Substitutions in a nanobody against a carrier domain-containing protein

Target, a carrier domain-containing protein from Pseudomonadota (possibly a single domain of it): MTEDEIRAAVLAALTGVAPDIEDETVDPATPFRDQFDFDSMDLLNFAIALHRSLGVEIPEIDYPKVASLEGCLGYLSGKLQDA

Starting nanobody: QVQLQESGGGLVQAGGSLRLSCAASGRPFIIVETGWYRQAPGKEREFVATIDLMDTLKYADSVKGRFTISRDNAKNTVYLQMNSLKPEDTAVYYCAANAVDIIDGETDVGSLTEYWGQGTQVTVSS

Folding the sequences together gives this model.
């Protein structure tokens, strides 16, 4: 998958979990919780949504790594290249 | 179901230290938040510290600077390091967690449920 395809999947999962984000610009470097009303349950559901869409299981220890858009792109591109 | 088991309590002199552990076990689960609470005789249970899935830490004002909460996800264990203990810290300390079960297929989870341990006694002598 290209970086643009991964970004689109991440943003779709993010909007699915937190629909209020749909109309907002996501700052890649800022944690989701610092730019949106995004709690730990949202992060959990987000990780589940990524597993559904990309086939990447995210173990609990890695959740802090996917708490921002920039983190997601780095984490998921690494995991998808190893597939 | 998640089961929580506290350990590390005991008797210690004022100024001393203890490290409490809260081990979680059971069916596959994800812990959203774990916390420590305490109840002294004749008092209401009170919040001590929490750590959530994003590593956000919260402490009661009465323990800030003396207690540290931490987590080892590989062992499903949360710790409470208690330093500079005072007789006022004497209480039963409870571990509590909000968690979901992982449902087969790993693309769905159960309802968020609150679990409590049975408590461990901490006694700080003057």
């Amino acid at each position: 998958m290209t970086e643009d395809e991964i970004r689109a999947a991440v943003l779709a999962a993010l909007t699915g979990v937190a629909p209020d984000i749909e109309d907002e610009t996501v700052d890649p470097a800022t944690p989701f919780r610092d730019q949106f009303d995004f709690d730990s349950m949202d992060l959990l559901n987000f990780a589940i949504a990524l597993h559904r869409s990309l086939g990447v299981e995210i173990p609990e220890i890695d959740y802090p790594k996917v708490a921002s858009l920039e983190g997601c792109l780095g984490y998921l591109s690494g995991k998808l290249q190893d597939a | 179901q998640v089961q929580l088991q506290e350990s590390g309590g005991g008797l210690v002199q004022a100024g001393g230290s203890l490290r409490l552990s809260c081990a979680a076990s059971g069916r596959p689960f994800i812990i959203v938040e774990t916390g420590w609470y305490r109840q002294a005789p004749g008092k209401e249970r009170e919040f001590v510290a929490t750590i959530d899935l994003m590593d956000t830490l919260k402490y009661a004002d009465s323990v800030k600077g003396r207690f540290t909460i931490s987590r080892d996800n590989a062992k499903n264990t949360v710790y409470l390091q208690m330093n500079s203990l005072k007789p006022e810290d004497t209480a039963v300390y409870y571990c509590a967690a909000n968690a979901v079960d992982i449902i087969d297929g790993e693309t769905d989870v159960g309802s968020l449920t609150e679990y409590w341990g049975q408590g461990t006694q901490v006694t700080v002598s003057s």

Numbering runs sequentially along each chain and follows no antibody scheme. The target site is mostly helical, with nonpolar Met41, Leu43, Leu44 and Ile48 alongside Ser40, Tyr63 and charged Arg33, Asp39 and Glu60. At the start, the binder's CDR1 meets target Ser40, Leu44 and Glu60, and CDR2 covers the area around target Arg33, Ser40 and Tyr63. CDR3 lies along target Met41, Leu44 and Ile48 and reaches His51, Arg52 and Glu57. All structures and outcomes here are a computational model's view of the interface, not laboratory measurements.

1. Glutamate in place of Thr56, in CDR2, leaves predicted binding about the same. A hydrogen bond to target Arg33 becomes a salt bridge with some packing. The cost of desolvating the charges may offset the attraction, and the starting design remains the running best.

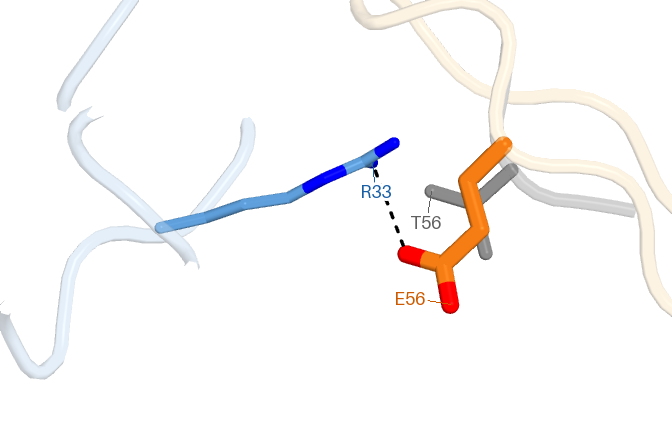
Glutamate in place of Thr56 near target Arg33, with the old side chain gray, the new one orange and the target residue blue. In every panel, a dashed line is a polar contact in that particular model; the description keeps to bonds found in a majority of the models.

2. With phenylalanine in place of Met54, in CDR2, predicted affinity increases. The ring keeps methionine's contacts with target Arg33, Asp39, Ser40 and Leu43 and also reaches Phe38 and Ala67. Binder Asp55 now rests on target Pro64, while binder Asp52 loses its hydrogen bond to target Ser40. A broad, rigid ring probably fills this patch better than a flexible chain. This design becomes the running best.

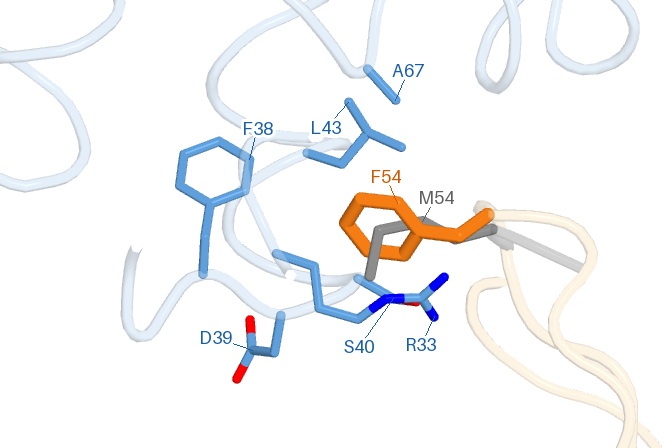
Phenylalanine in place of Met54 among target Arg33, Phe38, Asp39, Ser40, Leu43 and Ala67.

3. This design has tyrosine in place of Phe29 and asparagine in place of Ile31 in CDR1, plus isoleucine in place of Thr107 and proline in place of Val109 in CDR3. It is a better predicted binder. Residue 107 moves from target His51 and Arg52 to Leu44 and Ile48, natural partners for isoleucine, and Pro109 keeps the contact with target Ile48. Asn31 retains the backbone hydrogen bond to target Glu60, which Tyr29 only grazes. Binder Arg71 gains a salt bridge to that glutamate, and binder Glu106 no longer sits near the like charge of target Glu57. No single substitution can take the credit, and all four carry forward.

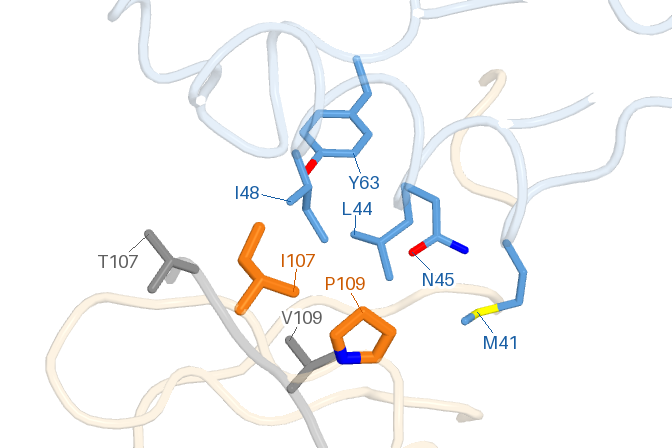
Isoleucine in place of Thr107 and proline in place of Val109 near target Leu44 and Ile48, with the old binder laid onto the new pose.

4. Histidine in place of Asn31, valine in place of Leu53, aspartate in place of Phe54 and tyrosine in place of Leu112, spanning all three CDRs, reduce predicted binding. Asp54 forms a salt bridge with target Arg33 and touches Leu43, but lacks the ring's other contacts. Val53 trades target Ser40 for Glu60, while residues 31 and 112 keep their partners. Binder Asp52 regains its hydrogen bond, but the Arg71 salt bridge goes and binder Lys58 approaches the like charge of target Arg33. Lost packing and repulsion may both contribute. The running best stands.

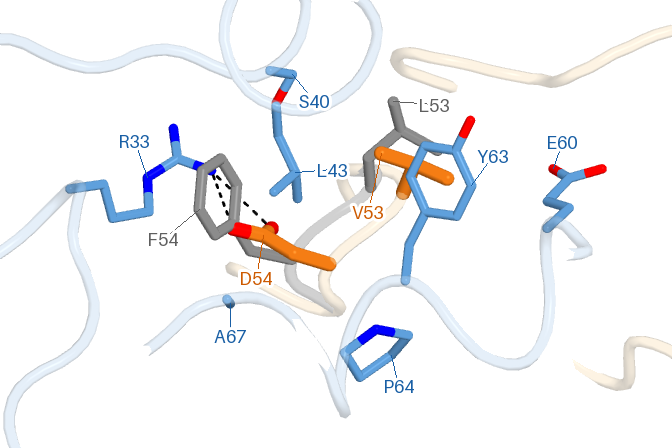
Aspartate in place of Phe54 and valine in place of Leu53 near target Arg33, Leu43, Glu60 and Tyr63.

5. With glycine in place of Asp55, in CDR2, predicted binding is essentially unchanged. Contact with target Pro64 almost disappears, which suggests that it contributes little. The running best keeps Asp55.

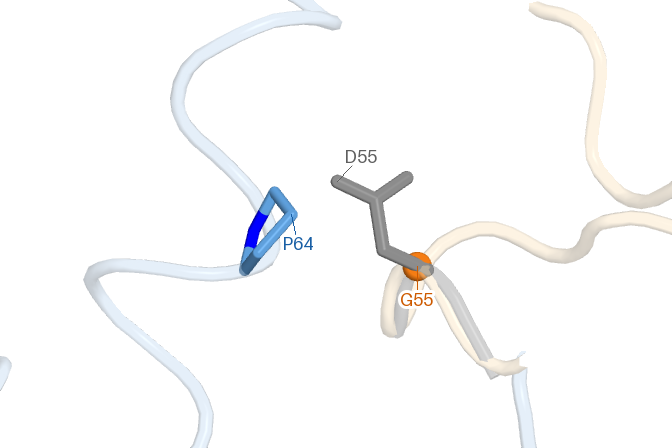
Glycine in place of Asp55 beside target Pro64.

6. Proline in place of Val32, in CDR1, gives a far poorer predicted binder. Valine lies against target Ser40 and Met41, whereas the proline design cannot be placed reliably on the target. Proline restricts the backbone and removes an amide hydrogen, so it may distort the loop. Val32 stays.

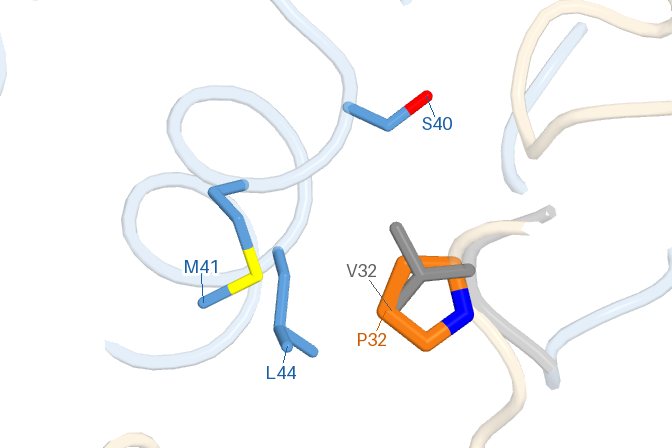
Proline in place of Val32 near target Ser40, Met41 and Leu44.

7. Glutamine in place of Tyr29, in CDR1, improves predicted binding. Both side chains merely brush target Glu60, and binder Asn31 loses its backbone hydrogen bond to that residue. The contacts do not explain the gain. The Gln29 design is now the running best.

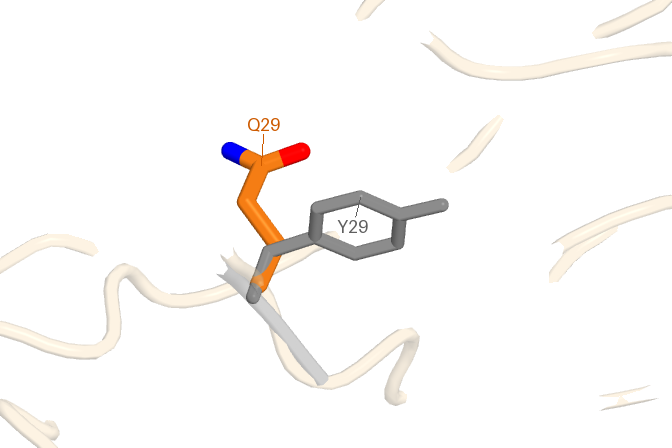
Glutamine in place of Tyr29, with no target residue close enough to draw.

8. With tryptophan in place of Ile107, in CDR3, predicted affinity decreases sharply. Tryptophan keeps target Leu44 and Ile48, adds Met41 and Asn45, and hydrogen-bonds to the latter. The binder's Asn31 backbone bond returns, but Pro109 loses contact with target Ile48. The bulky ring may unseat the neighbouring stretch of loop despite its own added contacts. Ile107 is retained.

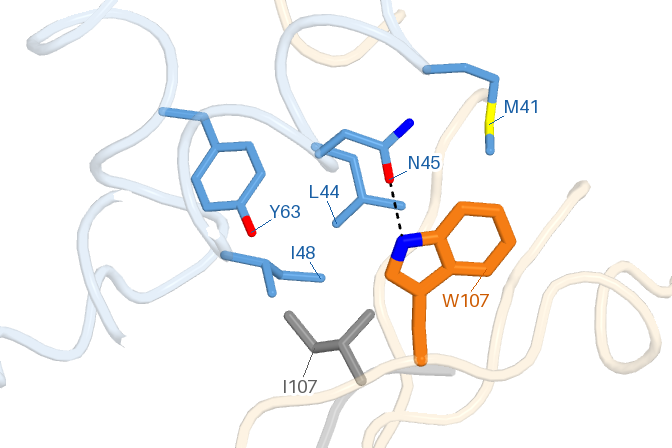
Tryptophan in place of Ile107 near target Met41, Leu44, Asn45 and Ile48.

9. Leucine in place of Phe54, in CDR2, greatly reduces predicted binding. Leucine touches target Arg33, Asp39 and Leu43 and makes a backbone hydrogen bond to Arg33, but misses Phe38, Ser40 and Ala67. On the binder, Asp52 regains its hydrogen bond, while Asp55 loses its packing and Arg71 its salt bridge. Hydrophobicity without the ring's reach appears insufficient, and Phe54 stays.

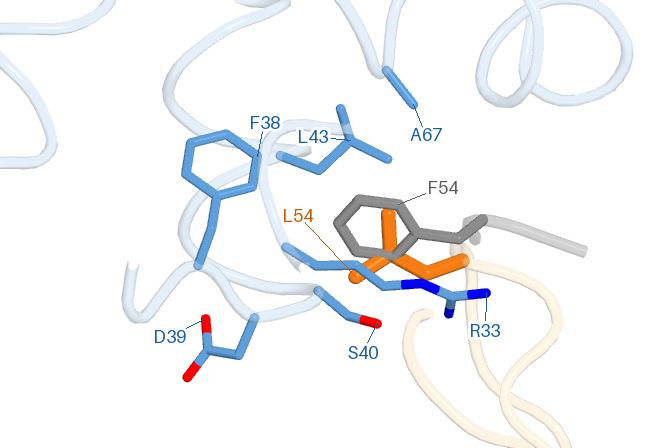
Leucine in place of Phe54 among target Arg33, Phe38, Leu43 and Ala67.

10. Valine in place of Leu53, tyrosine in place of Phe54 and glycine in place of Asp55 in CDR2 come with valine in place of Leu112 in CDR3. The design is a much poorer predicted binder, with no trustworthy bound arrangement. In the running best, Leu53 contacts target Ser40, Leu44 and Tyr63, and Leu112 contacts target Met41. Gly55 alone is tolerated in design 5, so the shorter valines or tyrosine's hydroxyl are likelier causes, though they cannot be separated. None is kept.

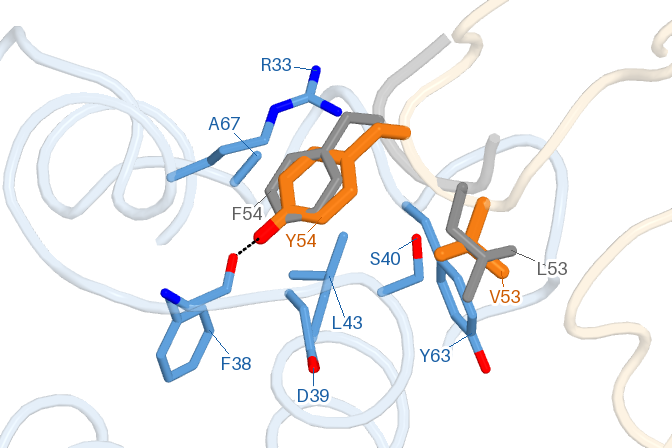
Tyrosine in place of Phe54 and valine in place of Leu53 near target Phe38, Ser40, Leu43 and Tyr63.

11. Leucine in place of Pro109, in CDR3, brings a large decrease in predicted affinity. Leucine keeps target Ile48 and adds Leu44, and the binder's Asn31 backbone bond returns, so the contacts do not account for the loss. Proline may hold the loop in a useful shape, and it remains in the running best.

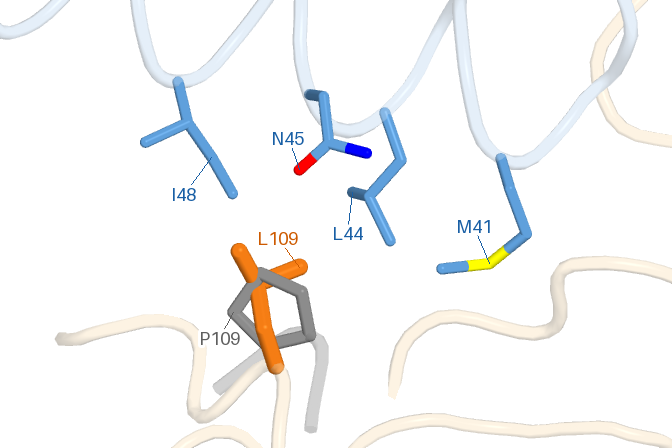
Leucine in place of Pro109 near target Leu44 and Ile48.

12. With valine in place of Phe54, predicted binding is much reduced. Valine touches only target Pro64, giving up the ring's whole patch. Binder Leu53 loses target Ser40, and the binder's Asp55 contact and Arg71 salt bridge go, although its Asn31 bond returns. Valine is probably too short to anchor CDR2 and is not kept.

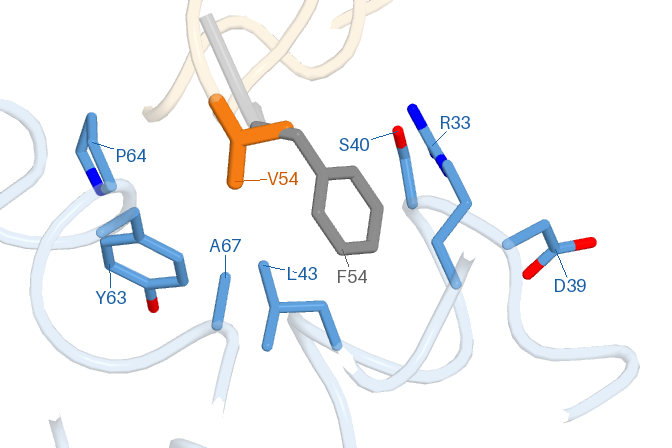
Valine in place of Phe54 near target Arg33, Leu43, Pro64 and Ala67.

13. Tyrosine in place of Ile30, in CDR1, makes a far poorer predicted binder. It keeps isoleucine's contacts with target Leu44 and Glu60 and adds Tyr63. No lost contact explains this, though the larger ring may fit awkwardly. Ile30 stays.

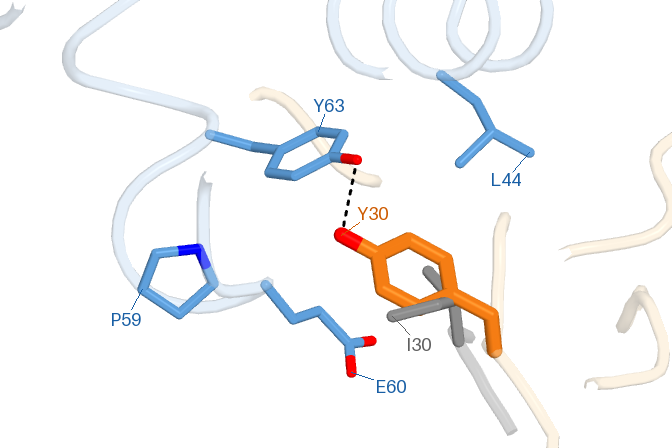
Tyrosine in place of Ile30 near target Leu44, Pro59, Glu60 and Tyr63.

14. Methionine in place of Phe54 restores the starting residue, and predicted affinity decreases steeply. Contacts with target Phe38 and Ser40 vanish at this position, as does the binder's Arg71 salt bridge, while its Asn31 and Asp52 hydrogen bonds return. As in design 2, ring packing seems to outweigh such bonds. The running best is unchanged.

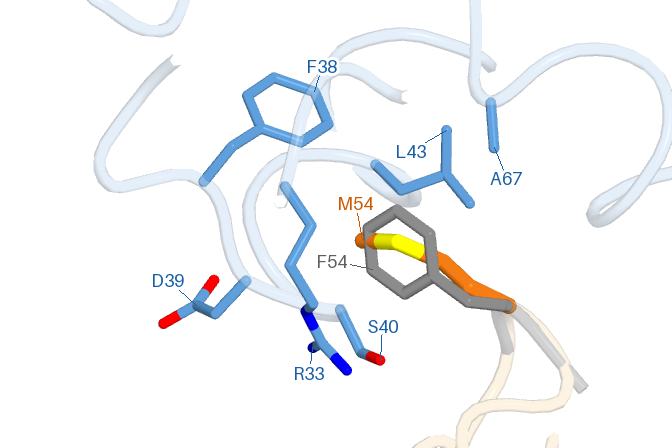
Methionine in place of Phe54 among target Arg33, Phe38, Ser40 and Leu43.

15. Asparagine in place of Phe54 strongly reduces predicted binding. Both it and binder Asp52 hydrogen-bond to target Ser40, but of the ring's packing partners only Arg33 remains. Binder Leu112 also leaves target Met41. A small amide probably leaves the nonpolar part of the patch uncovered, and it is not carried forward.

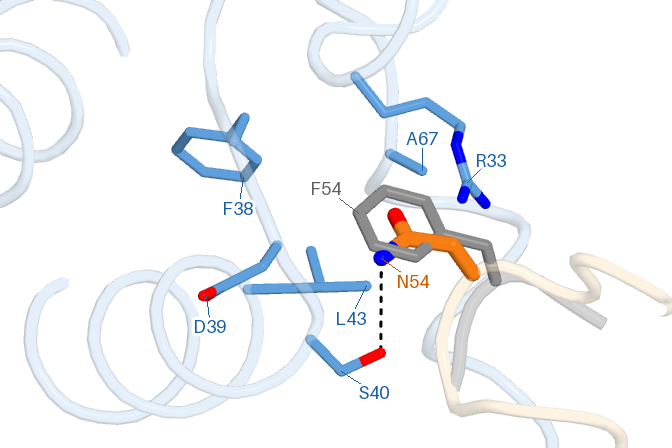
Asparagine in place of Phe54 among target Arg33, Phe38, Ser40 and Leu43.

16. Tyrosine in place of Leu53, tryptophan in place of Phe54 and glutamine in place of Thr56 in CDR2 accompany methionine in place of Val100 in CDR3. Predicted affinity decreases greatly, and the model settles on no dependable complex. In the running best, Leu53 and Phe54 pack around target Ser40, Thr56 skims target Arg33, and Val100 meets target Leu44. Every replacement is larger, so crowding is plausible, but no single cause can be assigned. None is adopted.

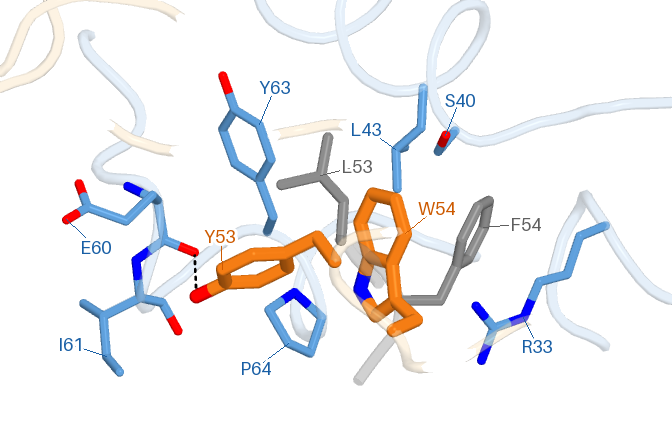
Tryptophan in place of Phe54 and tyrosine in place of Leu53 near target Arg33, Ser40, Leu43 and Tyr63.

Design 7 is the best overall, carrying Gln29, Asn31, Phe54, Ile107 and Pro109. It is a far better predicted binder than the start, and its interface is modelled with moderate confidence.

Final nanobody: QVQLQESGGGLVQAGGSLRLSCAASGRPQINVETGWYRQAPGKEREFVATIDLFDTLKYADSVKGRFTISRDNAKNTVYLQMNSLKPEDTAVYYCAANAVDIIDGEIDPGSLTEYWGQGTQVTVSS

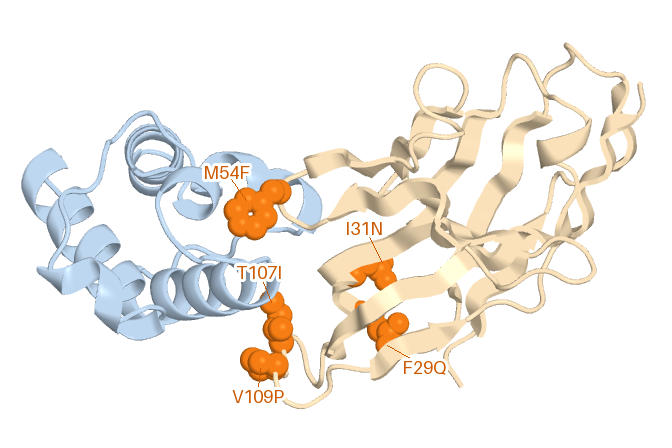
The whole final complex, with the target pale blue, the binder pale orange and side chains that differ from the start as orange spheres.

The predictions favor closely fitted nonpolar packing against this target. The clearest preference is phenylalanine at binder position 54, against target Arg33, Phe38, Asp39, Ser40, Leu43 and Ala67. Methionine, leucine, valine and asparagine all fall well short there, while aspartate, tyrosine and tryptophan appear only in combinations that fare worse. Aliphatic binder residues Ile30, Val32, Leu53, Val100, Ile107 and Leu112, with Pro109, cover target Met41, Leu44 and Ile48. Binder Asp52 and Arg71 add salt bridges to target Arg33 and Glu60, respectively. Binder position 29 favors glutamine over tyrosine for unclear reasons, and positions 55 and 56 tolerate the single substitutions tried. The predictions argue against large aromatics at 30 and 107, proline at 32, leucine at 109, and trading the ring at 54 for extra hydrogen bonds.